Substitutions in a nanobody against a CENP-V/GFA domain protein

The target is a CENP-V/GFA domain-containing protein from Pseudomonadota.

Target sequence: MKRHIGSCSCGEIEFCFENDPINSIFCYCKACQALTGSDKWFGVWVPKDNFNFTKGTPSSYTRKGNSSQNVNYLFCGKCSTAVCAEITAGNFYSVSATALQNNEFQPRMSIYASSAPSWATFPSGLPTFDTLPPGMGG

Starting nanobody, numbered sequentially along the chain: EVQLVESGGGLVQPGRSLTLSCAASGFDIYYYLVGWYRQAPGKQRELVAAIFFGYIKYADSVKGRFTISRDNAKNSIYLQMNSLRPEDTALYYCARSMLFSPGKPDVWGQGTQVTVSS

In silico complex, binder last:
């Protein structure tokens, strides 16, 4: 059983998750661009039952996703680090890959590539989808 | 043409093991939720195990005894069934779902019979 740990920049929020993630994905959608101030969000998808906050309580902000279901951003109210987004449509957290202690995950695909800014690049060895893979509605 | 074809069913004694296979064609199983369902006589069809990317789920009744796995190169999933019980007797189906409609498979296999009997 593997345990993965992470935190916000200032250490006020800590979290962990157990076992392997569902996937690890570059998302280039407009909302992810706004969230990061860059071309993409690198999310590690973790079933909610495997994820726990172990220190502190994050601040939250809720928006509607493309499925009309809520997406809840969870972030540190002190240092603004985006820790994860709760994807209610799929009952999982998209955890910031770089909030994890060891940067231990590699991206496995790129999604919403058609929304990417013109200066973005896509890793050449990964499946790249204009919106979503077929099994996710794409 | 999108298809799922099960194999590996049979008659086995209680306590023994059996491996079911499901070969997919016409789509890449990596991008779909795929899994095993079973239907015993007179019962509703129920989920046994499902896999989507790195996510695996089991019915409580089979946890610790059954293992689902996926071979992307062969576009196939498998169900290793250990410590079989008479209650596991059923027609076992392979099925595909969209991620956000997990209880509503859109492709079913023909089924393979597993009978556990002394």

Every structure here is a computer model, and every effect on binding is predicted from such models rather than measured.

The first variant carries Y55R in the binder's CDR2, where Tyr55 rests against the target's Ile22. Would the complex be more or less stable?

Prediction: Less stable, so the starting design remains the parent. Arg55 still touches Ile22 and hydrogen-bonds to the backbone of target Asp20. That bond apparently cannot make up for losing a broad aromatic face beside a hydrophobic side chain.

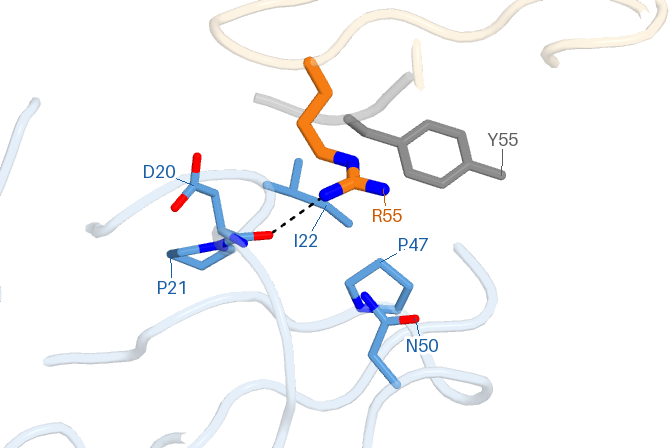
Y55R, with the old side chain in gray, the new one in orange and target residues, including Asp20 and Ile22, in blue. Only one of the repeated predictions is pictured each time, with dashes for its possible hydrogen bonds; the text counts only contacts that most of the models share.

M98D replaces a CDR3 methionine that lies against target Gly135. Is this variant at least as good as the parent?

Prediction: Yes, it matches the parent, though it is not kept. Asp98 touches target Gly135 and Met136 and hydrogen-bonds to the Gly137 backbone, while binder Tyr31 loses its contacts with target Pro134 and Gly135. The gains and losses may cancel.

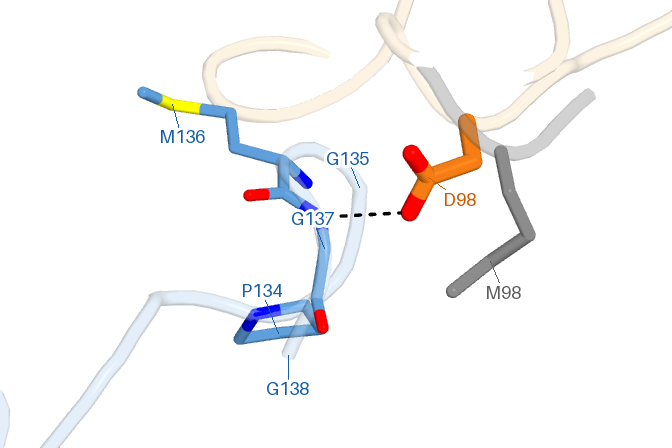
M98D beside target Gly135, Met136 and Gly137.

Y55D puts aspartate in place of the tyrosine that leans on target Ile22. Which binds more tightly, variant or parent?

Prediction: The parent does, and it stays. The binder adopts a different pose in which Asp55 has no stable contact. A short, charged side chain is probably a poor partner for isoleucine.

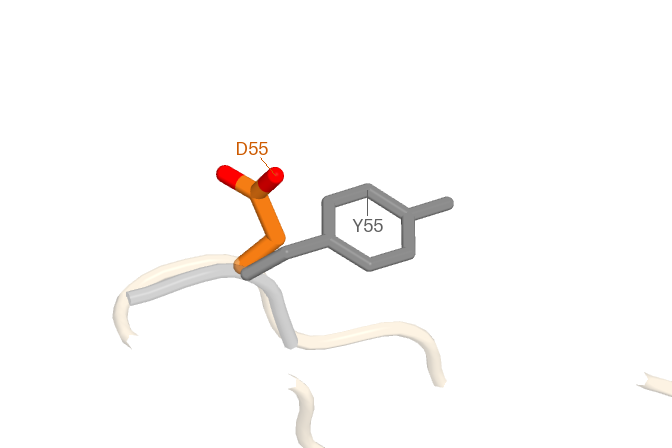
Y55D, with the old binder laid onto the new pose.

In CDR1, Y31T removes a ring that contacts target Met109, Phe129, Pro133 and Pro134, at a position whose backbone hydrogen-bonds to that of Gly135. Would it make the binder better?

Prediction: Probably not; binding looks unchanged, and the parent stays. Thr31 retains Phe129, Pro134 and the backbone bond. Binder Tyr30 and Phe53 now reach target Pro127, which may compensate for the smaller side chain.

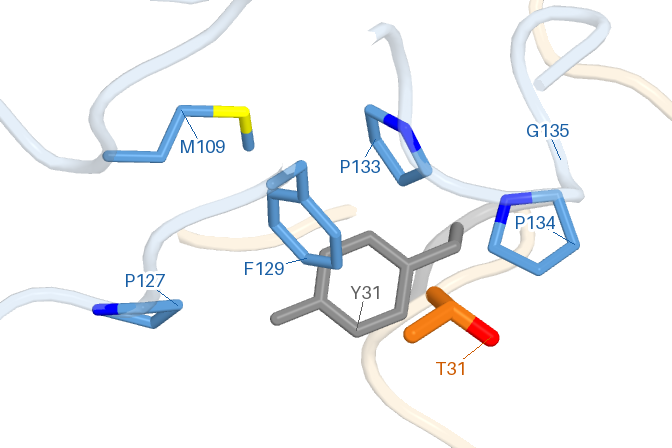
Y31T with target Pro127, Phe129, Pro134 and Gly135.

F52V shrinks a CDR2 residue that sits against target Ile22 and Met136. Is this an improvement or a regression?

Prediction: An improvement, and the variant becomes the parent. Val52 only grazes Ile22, while binder Met98 gains contact with Met136. Removing the bulky ring may let the neighboring loops settle more comfortably.

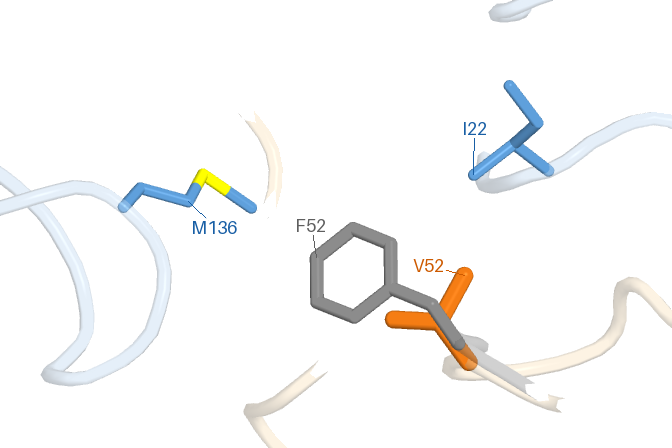
F52V near target Ile22 and Met136.

Next door, F53Y adds a hydroxyl to a ring that touches target Ile22, Asn23, Met109 and Met136. Does it leave binding intact?

Prediction: Yes, and it improves it, so F53Y joins F52V in the parent. Tyr53 keeps those partners except Met136, whose backbone now hydrogen-bonds to that of binder Phe100. The hydroxyl shows no hydrogen bond to the target, so the benefit may come from a shift in fit.

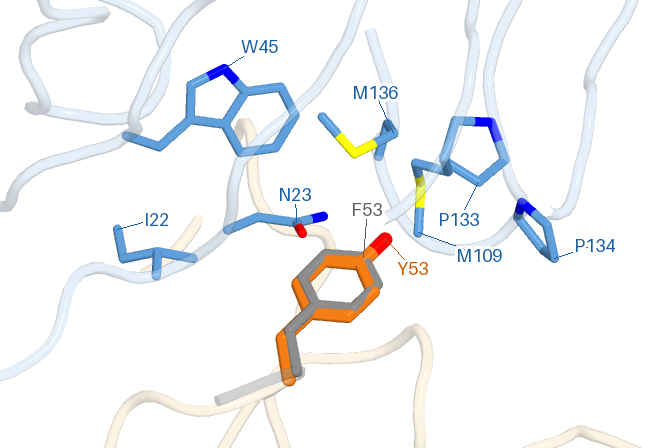
F53Y among target Ile22, Asn23, Met109 and Met136.

Y32L replaces the CDR1 tyrosine lying over target Pro134 and Gly135. Would the complex gain or lose stability?

Prediction: It loses a great deal, and Tyr32 stays. Leu32 touches Gly135 but no longer reaches Pro134. Aromatic rings stack well against proline, an interaction that a branched leucine probably cannot reproduce.

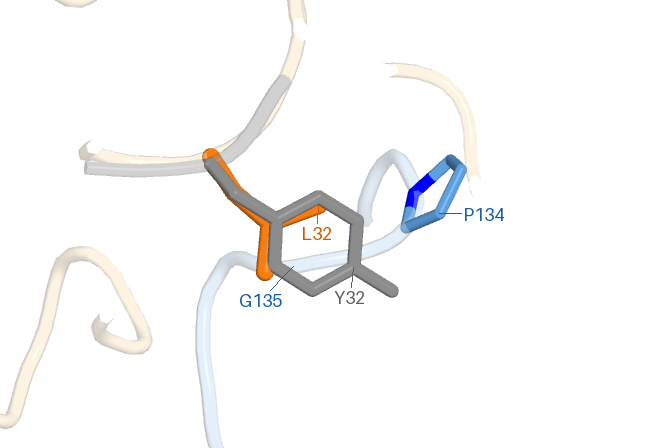
Y32L beside target Pro134 and Gly135.

In CDR3, L99F enlarges a residue that contacts target Trp45 and Met136 and shares a backbone hydrogen bond with Gly135. Does the variant measure up to the parent?

Prediction: Yes, it draws level, and the parent is retained. Phe99 preserves those interactions and also reaches target Ile22 and Phe92. This hydrophobic patch seems to have room for a ring without rewarding the extra contact.

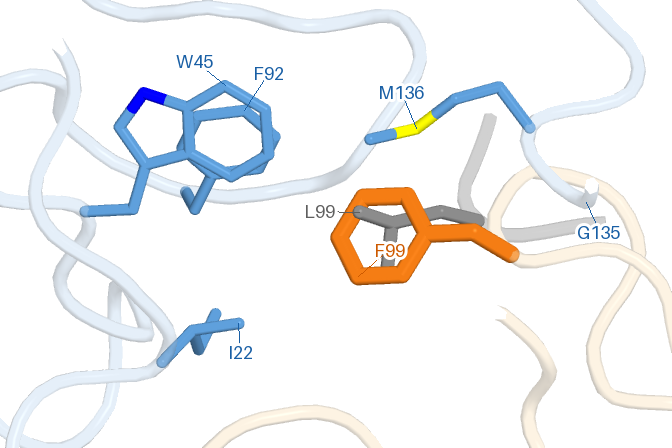
L99F among target Ile22, Trp45, Phe92 and Met136.

L33I alters a CDR1 residue that has no lasting contact with the target. Which holds the target more tightly, variant or parent?

Prediction: The variant, which becomes the new parent. Ile33 makes no lasting contact either, although binder Pro102 now meets target Gly90. Isoleucine branches closer to the backbone and might support the loops differently, but the contacts do not establish a cause.

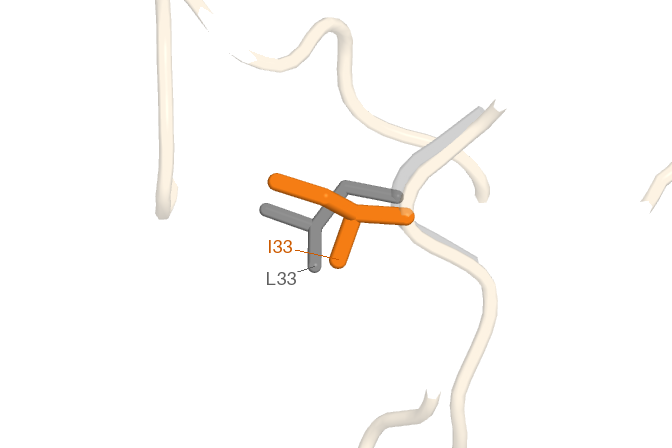
L33I in the binder's CDR1.

Y53S removes the ring nestled against target Ile22, Asn23 and Met109. Would that make a better binder?

Prediction: Probably not; it looks far worse and is set aside. Ser53 hydrogen-bonds to the backbone of target Pro21 and Ile22, but binder Gly54 loses its backbone bond to Ile22 and binder Tyr55 loses its contact there. The ring probably both fills space and holds CDR2 in position.

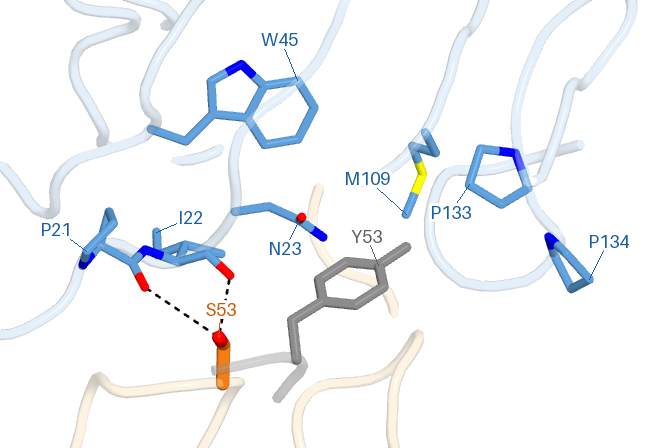
Y53S with target Pro21, Ile22, Asn23 and Met109.

Y31L replaces a tyrosine that, in the current parent, touches target Phe129, Pro133 and Pro134. Is it a step forward or back for binding?

Prediction: A step back, so the parent stands. Leu31 keeps only Pro134. Hydrophobic character alone seems insufficient here, perhaps because leucine's shape does not bring it against Phe129.

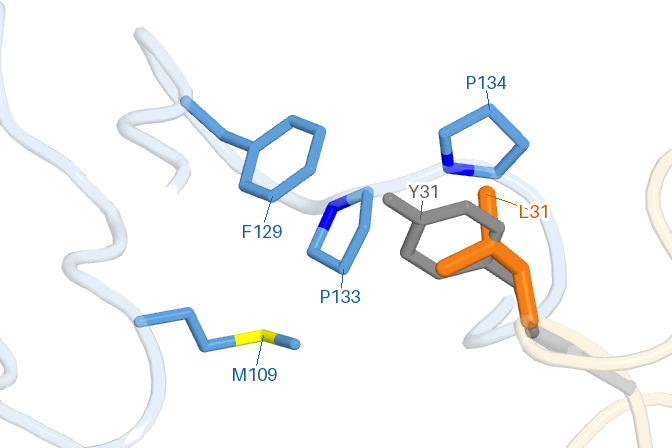
Y31L near target Phe129, Pro133 and Pro134.

L99G strips the side chain from the CDR3 residue that lies against target Trp45 and Met136 and bonds to the Gly135 backbone. Does binding survive intact?

Prediction: No, it is severely impaired, and Leu99 stays. The variant cannot be placed reliably on the target, so its contacts are unknown. Glycine removes hydrophobic bulk and makes a loop more flexible, and either effect could be responsible.

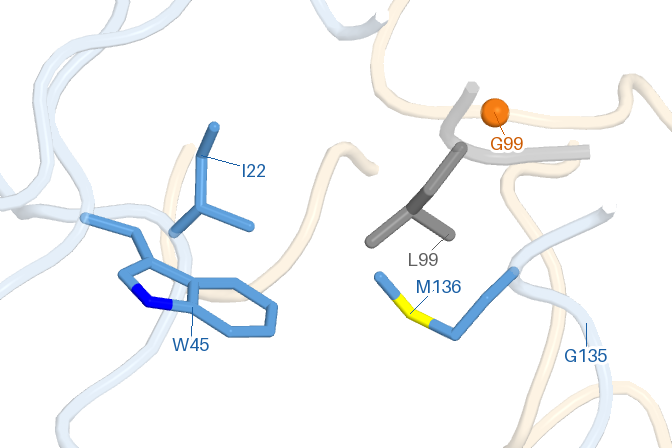
L99G laid onto the parent's pose, beside target Trp45, Gly135 and Met136.

Y31V puts a small branched residue where tyrosine meets target Phe129, Pro133 and Pro134. Would this complex be more or less stable than the parent's?

Prediction: Much less stable, and the variant is dropped. Like leucine, Val31 touches only Pro134. The similarly sized threonine kept Phe129 and was tolerated, so that contact may matter more than size, although threonine was tried in an earlier parent.

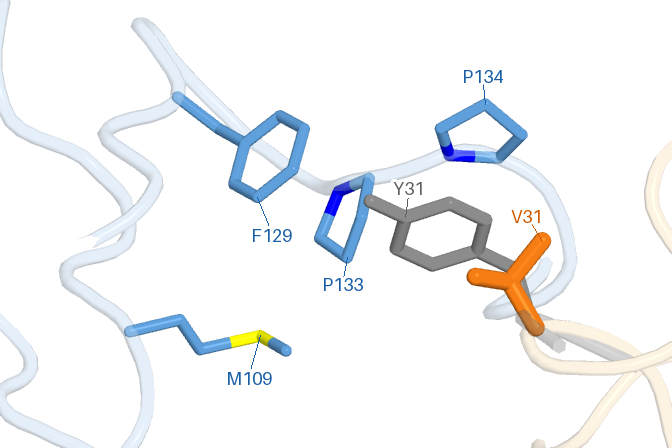
Y31V near target Phe129, Pro133 and Pro134.

M98L changes the methionine that now runs along target Gly135, Met136 and Gly137. Does the variant reach the parent's standard?

Prediction: Yes, it equals the parent without replacing it. Leu98 touches both glycines and gives up Met136, which suggests that this particular contact contributes little.

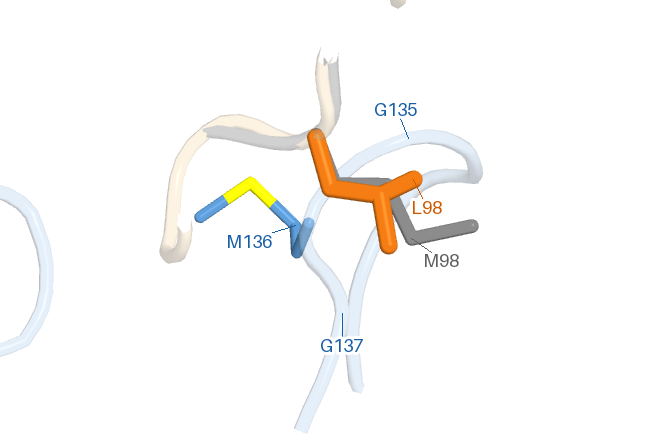
M98L alongside target Gly135, Met136 and Gly137.

M98T puts a shorter, polar residue in place of the same methionine on target Gly135 to Gly137. Which is the tighter binder, variant or parent?

Prediction: Neither; they look equivalent, and Met98 stays. Thr98 also keeps both glycines. Since aspartate, leucine and threonine are all tolerated, this stretch of the target seems to ask little of the side chain.

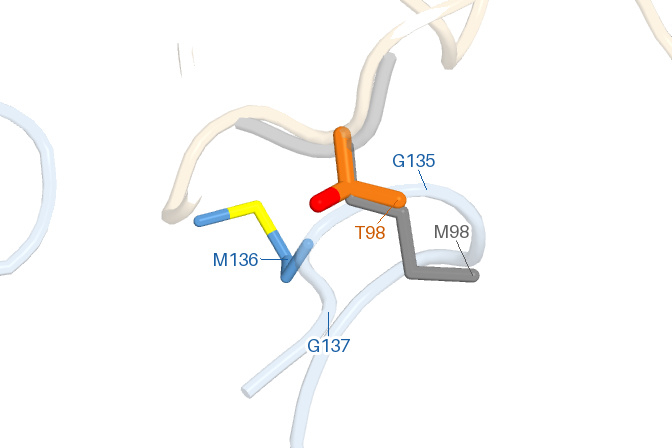
M98T alongside target Gly135, Met136 and Gly137.

Y53L exchanges the ring on target Ile22, Asn23 and Met109 for an aliphatic side chain. Would the binder benefit?

Prediction: Probably not; it looks much worse, and Tyr53 stays. Leu53 keeps Ile22 and Asn23 but trades Met109 for Met136, and binder Phe100 loses its backbone bond to Met136. Phenylalanine and tyrosine both reach Met109 while serine and leucine do not, so an aromatic ring probably spans this site best.

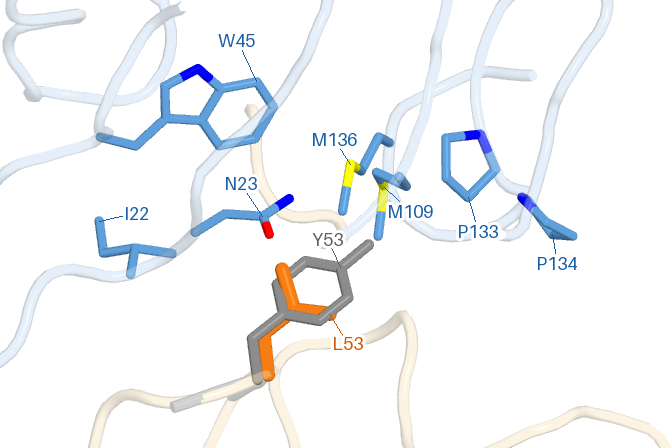
Y53L among target Ile22, Asn23, Met109 and Met136.

The best design overall carries F52V, F53Y and L33I. It is predicted to bind far better than the start, and its interface is modelled with confidence.

Final sequence: EVQLVESGGGLVQPGRSLTLSCAASGFDIYYYIVGWYRQAPGKQRELVAAIVYGYIKYADSVKGRFTISRDNAKNSIYLQMNSLRPEDTALYYCARSMLFSPGKPDVWGQGTQVTVSS

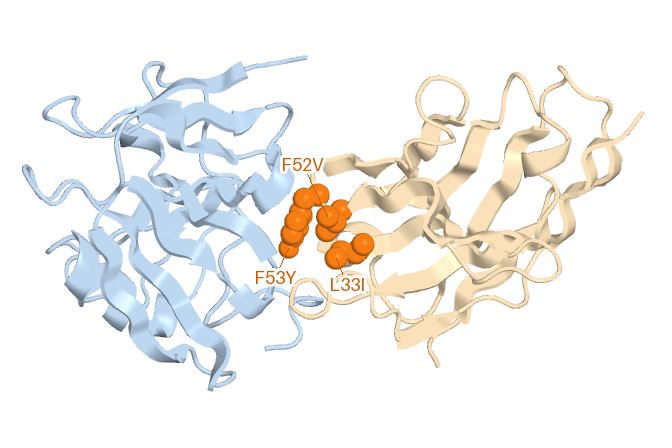
The final complex, with the target in pale blue, the binder in pale orange and the side chains changed by L33I, F52V and F53Y as orange spheres.

Against this target, the predictions favor aromatic side chains on two surfaces. Around target Ile22, Asn23 and Met109, they favor a ring at binder position 53, preferably tyrosine, with Gly54 making a backbone hydrogen bond and Tyr55 resting on Ile22. Around target Phe129 and Pro133 to Gly135, they favor binder Tyr31 and Tyr32, although threonine serves at 31 in the starting design.

In CDR3, they favor a substantial hydrophobic residue at 99, leucine or phenylalanine, against target Trp45 and Met136. Binder Phe100 adds contacts with target Ala89, Phe92 and Met136, though no variant tests it, and position 98 accepts varied chemistry. Valine at 52 and isoleucine at 33 are preferred despite little or no direct contact.

The substitutions to avoid, by these predictions, are charged residues at 55, serine or leucine at 53, leucine or valine at 31, leucine at 32 and glycine at 99. In CDR2, a new hydrogen bond does not repay the loss of a well-seated ring.